The binder covers a largely hydrophobic surface of the transcriptional regulatory protein MctR from Rhizobium johnstonii, where an exposed strand edge lies between helices. In the starting design, a 69-residue minibinder, the first strand paired with that edge and the second helix lay across the neighboring side chains. All structures and binding outcomes here are predictions from computation, and none was measured.

Target sequence: MTERPKIRVLLIDNHPLVLDGLKAVLETFDHIEVAGTAGLAQTGLEIGRQILPQVVLMDINMPKLSGIDAIELFRNELPQARVVMLSMHDSREYISSSVMHGAAGYILKDVSTDEIVSAIETVAGGGTYFSSGVFDALMGERVEEGSDPLTPRERDILGLIVAGRSNKEIAETLGITSATAETHRKNLKKKLGITTTAGLIRYALDHGIVSKVG

Starting design: PVATFQVALRDRAGNVYIIDGSIDEDGQVTMDESEETDRKIRRNPAAEPVLLELAELFVARILEERAAQ

Backbone model:
Amino acid sequence: MTERPKIRVLLIDNHPLVLDGLKAVLETFDHIEVAGTAGLAQTGLEIGRQILPQVVLMDINMPKLSGIDAIELFRNELPQARVVMLSMHDSREYISSSVMHGAAGYILKDVSTDEIVSAIETVAGGGTYFSSGVFDALMGERVEEGSDPLTPRERDILGLIVAGRSNKEIAETLGITSATAETHRKNLKKKLGITTTAGLIRYALDHGIVSKVG
Amino acid sequence: PVATFQVALRDRAGNVYIIDGSIDEDGQVTMDESEETDRKIRRNPAAEPVLLELAELFVARILEERAAQ
Repeated sequence: MTERPKIRVLLIDNHPLVLDGLKAVLETFDHIEVAGTAGLAQTGLEIGRQILPQVVLMDINMPKLSGIDAIELFRNELPQARVVMLSMHDSREYISSSVMHGAAGYILKDVSTDEIVSAIETVAGGGTYFSSGVFDALMGERVEEGSDPLTPRERDILGLIVAGRSNKEIAETLGITSATAETHRKNLKKKLGITTTAGLIRYALDHGIVSKVG
Repeated sequence: PVATFQVALRDRAGNVYIIDGSIDEDGQVTMDESEETDRKIRRNPAAEPVLLELAELFVARILEERAAQ
């Protein structure tokens, strides 16, 4: 009674203790084989050519060649290997860049072993996987600073700014004081990380907030 | 369909949201989710824009790859 073939995994991270720890944990699962490890993306690619892994878990922040740039190399030179990014950080830019460069998944290094195993299984099966940290990051940017999604009130204000309305006109339209309108405008700029009116207009157009004009 | 994809997203509470997508010969995209995922979205509606953002990235990548063939 032969079990299913093991999922062959390559681990790439410039921290030896992370590699050792991940290998030890993953090898407690009968259906996973850590077929190789590497400390740098280029070394990982060389090892990958020899071992032909199904799944690559690759750190984003490595010296010399970043994990995101390395995705393109794996996509071109090891197209059967599906790459899952490991990150200490959860920025929207890293996530979208990773996907567009060819990643099959993105997980944070602080997730449980269960999530890492789930990611490996899902990705080996042809799917894609995004960990709980990705969910929080895309949600969390809405409540802290910069590029978070706007509240309905904030969208109303941005629409009026794009229409060329002054603080006084915004105040009259929304039934608030001019001082309150200015405070909303300042908070809106801070929330989006945009310092100019031209930048706010660009943001509104990119996100379909204006009622017309393209 | 000429391409299919699946996106799995997990939140901190352990809920897993799954969207299945397909792209036809004309480039038209269909996205579906299970009744279980629909229930989870109803309990946490903020999950829907996150799921769609991820799915749209995969659609964009797949269409780019097909154009290069």

## Trial 1: position 46

The first change was A to N at position 46, in the binder's second helix, where alanine touched target M139. The model indicated an interface about as strong as before, so the starting design stayed. Asparagine kept that contact, reached target V143 and T151, and hydrogen-bonded to target K191. The cost of burying a polar group may have offset these additions.

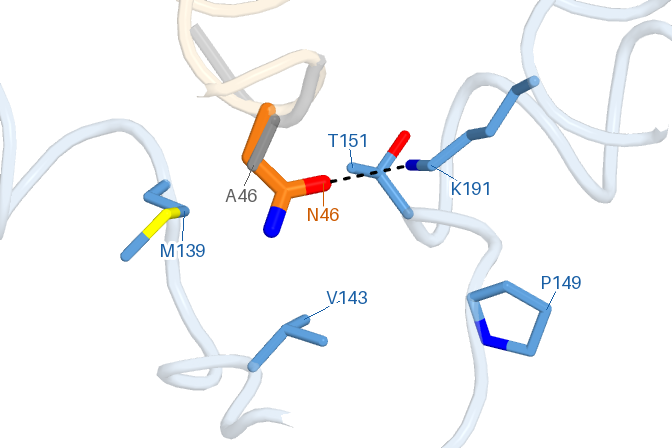
A to N at position 46, with the old side chain in gray, the new one in orange, and target residues including M139, V143, T151 and K191 in blue. These views use one predicted model apiece and draw its polar contacts as dashes; the text counts only contacts that most of the models share.

## Trial 2: position 61

R to I at position 61 replaced a helix arginine that lay against target M100 and hydrogen-bonded to the backbone of target V99, G102 and A103. Compared with the starting design, this produced far looser predicted binding and was dropped. The binder could not be placed reliably. Isoleucine cannot form those side-chain hydrogen bonds, a plausible cause.

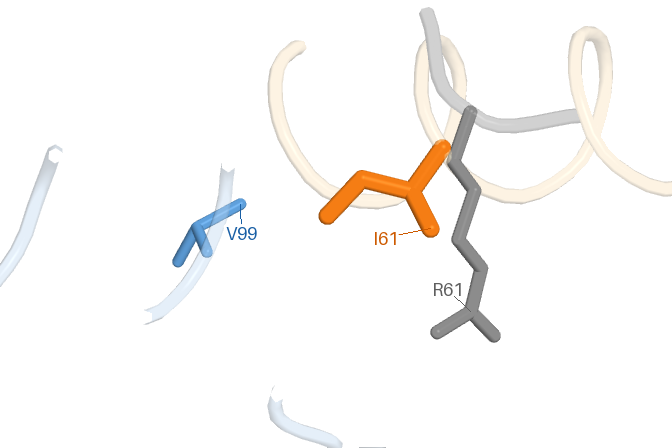
R to I at position 61, with target V99.

## Trial 3: position 60

A to L at position 60 enlarged a helix residue resting on target M100. The change left the design a stronger predicted binder and was carried forward. Leucine touched the same methionine, probably covering its nonpolar side chain more fully, and binder R10 gained contact with target Y129.

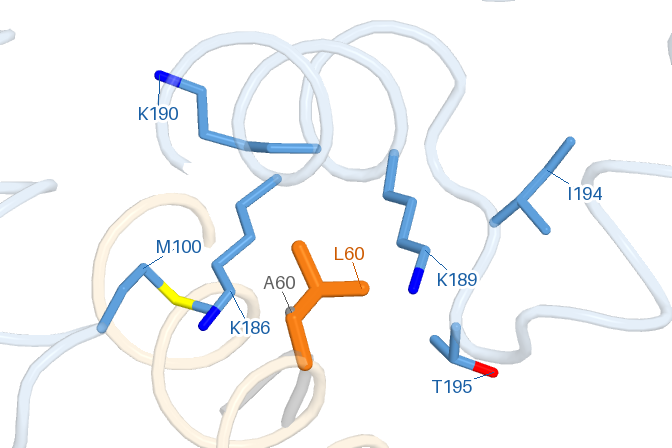
A to L at position 60, with target residues including M100.

## Trial 4: position 57

L to S at position 57 altered a helix residue nestled against target S96, V99 and M100. Predicted binding went far down against the best design so far, and leucine stayed. No dependable binding arrangement emerged. Serine is probably too small and polar to fill this mostly hydrophobic patch.

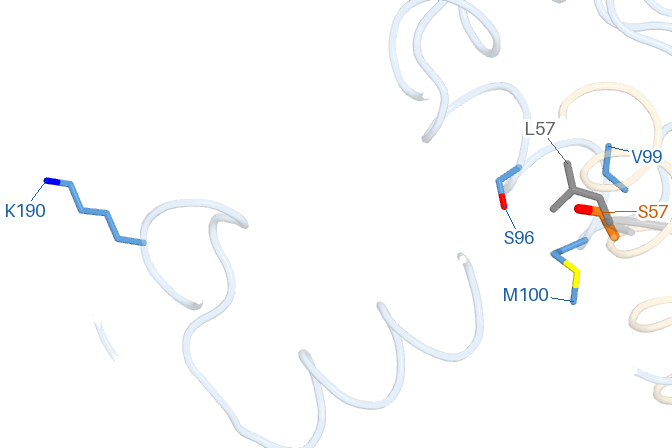
L to S at position 57, with target S96, V99, M100 and K190.

## Trial 5: position 33

E to V at position 33 changed a loop residue with no consistent target contact. The variant probably bound better, according to the model, and was kept. Valine made no lasting contact either, although the binder shifted on the target. The contacts do not explain the gain.

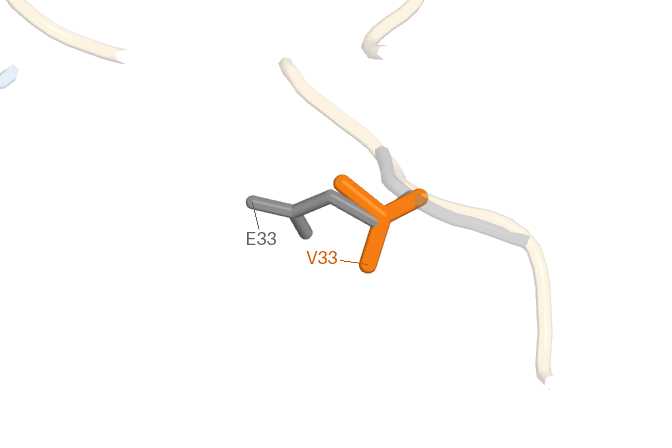
E to V at position 33, with no target residue near enough to show.

## Trial 6: position 12

R to H at position 12 replaced a loop arginine that only grazed target S132 and D136. This weakened predicted affinity and was not kept. Histidine lay against both residues and hydrogen-bonded to the aspartate, but the binder moved and its L57 lost target M100. That disturbance may have outweighed the new bond.

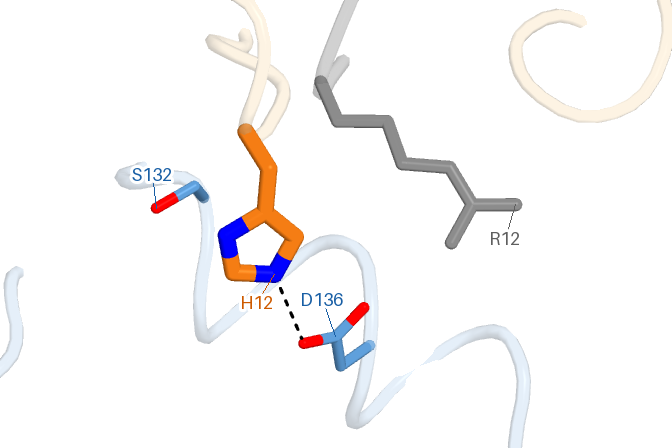
R to H at position 12, with target S132 and D136.

## Trial 7: positions 11 and 29

D to I at position 11 came with V to H at position 29. Binder D11, in the first strand, touched target F135, while binder V29, in the third, had no regular partner. The model said the pair weakened the interface, and both were dropped.

Isoleucine still met target F135, and histidine touched target G164 and hydrogen-bonded to the backbone of target V162. Binder A47 lost its contact with target F135, which may have mattered, but neither change can be blamed alone.

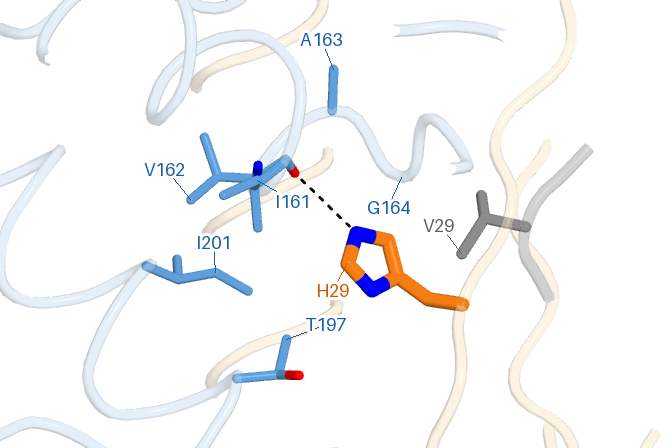
V to H at position 29, with target residues including V162 and G164.

## Trial 8: position 56

E to L at position 56 replaced a helix glutamate that had no stable hold on the target. Compared with the best design so far, it produced tighter modelled binding and was carried forward. Leucine settled against target V162, I201 and L205. Binder L52 also reached target V210 and S211, and binder V59 met target I201. Trading a charge for a nonpolar side chain apparently let the helix use a second hydrophobic patch.

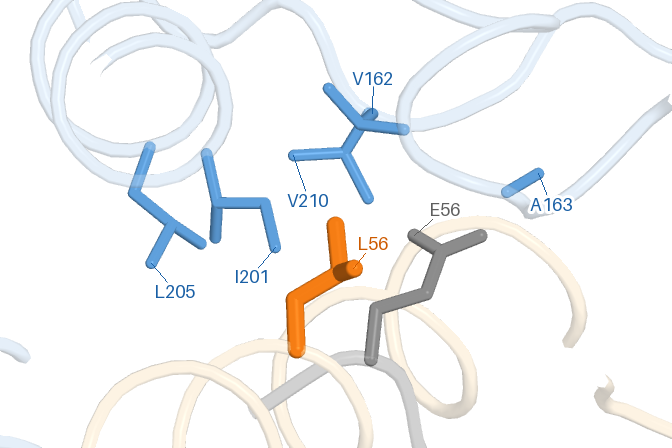
E to L at position 56, with target V162, A163, I201, L205 and V210.

## Trial 9: position 27

G to D at position 27 added a side chain in the third strand, where glycine had no persistent target contact. It left the design a slightly weaker predicted binder, so glycine stayed. Aspartate only brushed target T197, and binder R10 gained a salt bridge to target E115. The contacts give no clear reason for the small loss.

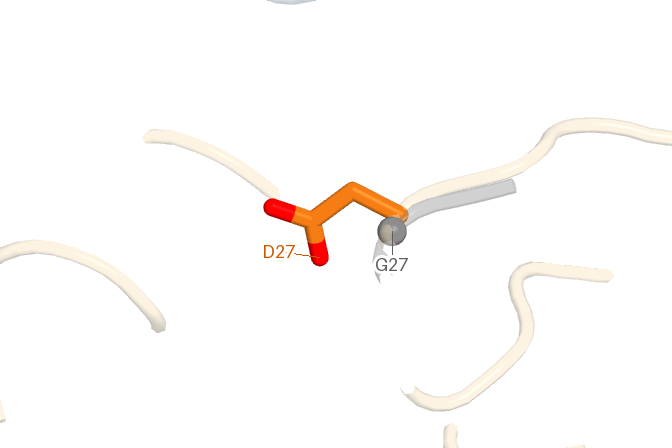
G to D at position 27, with no target residue within drawing distance.

## Trial 10: positions 6 and 8

Q to H at position 6 and A to R at position 8 both altered the pairing strand. The old residues made backbone hydrogen bonds with target T128, and the alanine also bonded to target F130 and touched target Y129. Computed binding went down against the best design so far, and neither change was kept.

The backbone bonds survived, with histidine adding contact with target G127 and arginine with target T122. Binder R10 lost target Y129, possibly through crowding by the new arginine, though the two changes were not tested separately.

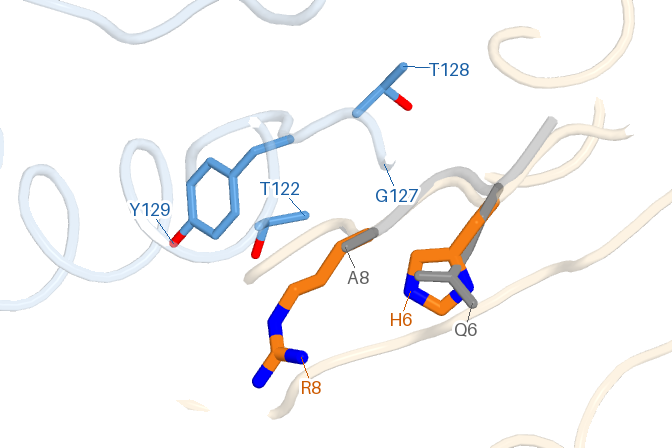
Q to H at position 6 and A to R at position 8, with target T122, G127, T128 and Y129.

## Trial 11: position 64

E to D at position 64 shortened a helix side chain that formed a salt bridge with target R202. The variant was predicted to bind about equally, and glutamate stayed. Aspartate made the same bridge, suggesting that either length can deliver the charge.

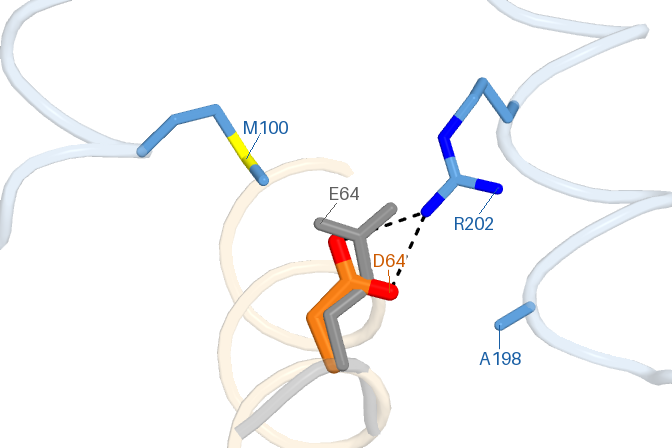
E to D at position 64, with target M100, A198 and R202.

## Trial 12: positions 50 and 58

V to I at position 50 was paired with F to V at position 58, both in the second helix. Binder V50 touched target L138 and M139, and binder F58 touched target V99, T128 and F130. Together the changes improved predicted affinity, and both were kept.

Isoleucine added target F135 to the existing contacts, while the new valine retained only target T128. Binder R12 gained a salt bridge to target D110. Fuller packing at position 50 may have compensated for the lost ring, but the credit belongs to the pair.

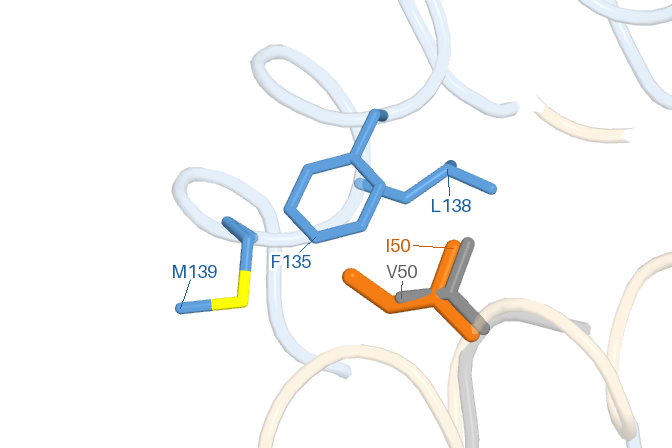
V to I at position 50, with target F135, L138 and M139.

## Trial 13: position 9

L to I at position 9 reshaped a strand residue lying against target F130 and F135. The model left the strength of the interface essentially unchanged, so leucine stayed. Isoleucine held both rings and added target V134, which binder L54 lost. The patch seems to accept either shape.

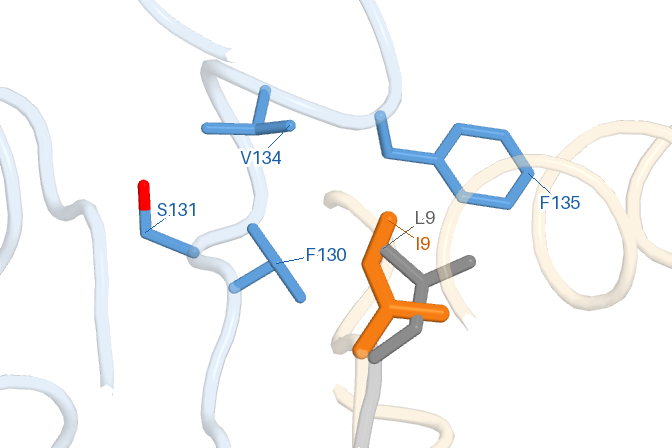
L to I at position 9, with target F130, S131, V134 and F135.

## Trial 14: position 53

E to R at position 53 reversed the charge of a helix residue salt-bridged to target R92. Against the best design so far, it produced looser predicted binding and was dropped. The new arginine touched target L138 but sat close to target R92, so repulsion probably replaced attraction.

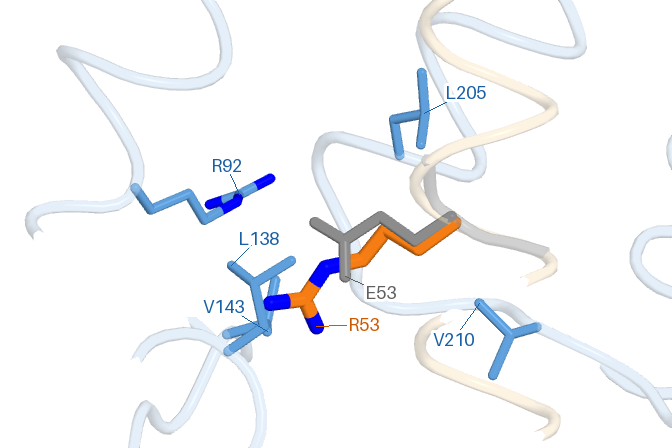
E to R at position 53, with target residues including R92 and L138.

## The best design and what the predictions favor

The best design overall came from trial 12 and was predicted to bind far better than the start. It carried E to V at position 33, V to I at position 50, E to L at position 56, F to V at position 58 and A to L at position 60.

Final design: PVATFQVALRDRAGNVYIIDGSIDEDGQVTMDVSEETDRKIRRNPAAEPILLELALLVVLRILEERAAQ

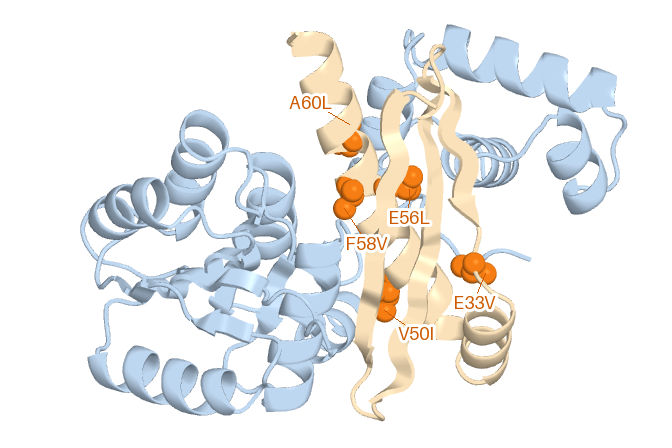
The final complex, with the target in pale blue, the binder in pale orange, and side chains that differ from the start as orange spheres.

The predictions favor a binder strand whose positions 6, 8 and 10 pair with the backbone of target T128, F130 and S132, with leucine or isoleucine at position 9. Alongside it, they favor a helix with nonpolar side chains at position 50 for target F135, L138 and M139, at position 56 for target V162, I201 and L205, and at positions 57 and 60 for the surface around target S96 and M100. Acidic residues at binder positions 53 and 64 suit target R92 and R202. Arginine is favored over isoleucine at position 61, although its starting hydrogen bonds were absent from the final model.

The predictions argue against a small polar residue at binder position 57, a positive charge at 53, histidine at 12 and, less certainly, added bulk at 6 and 8 together.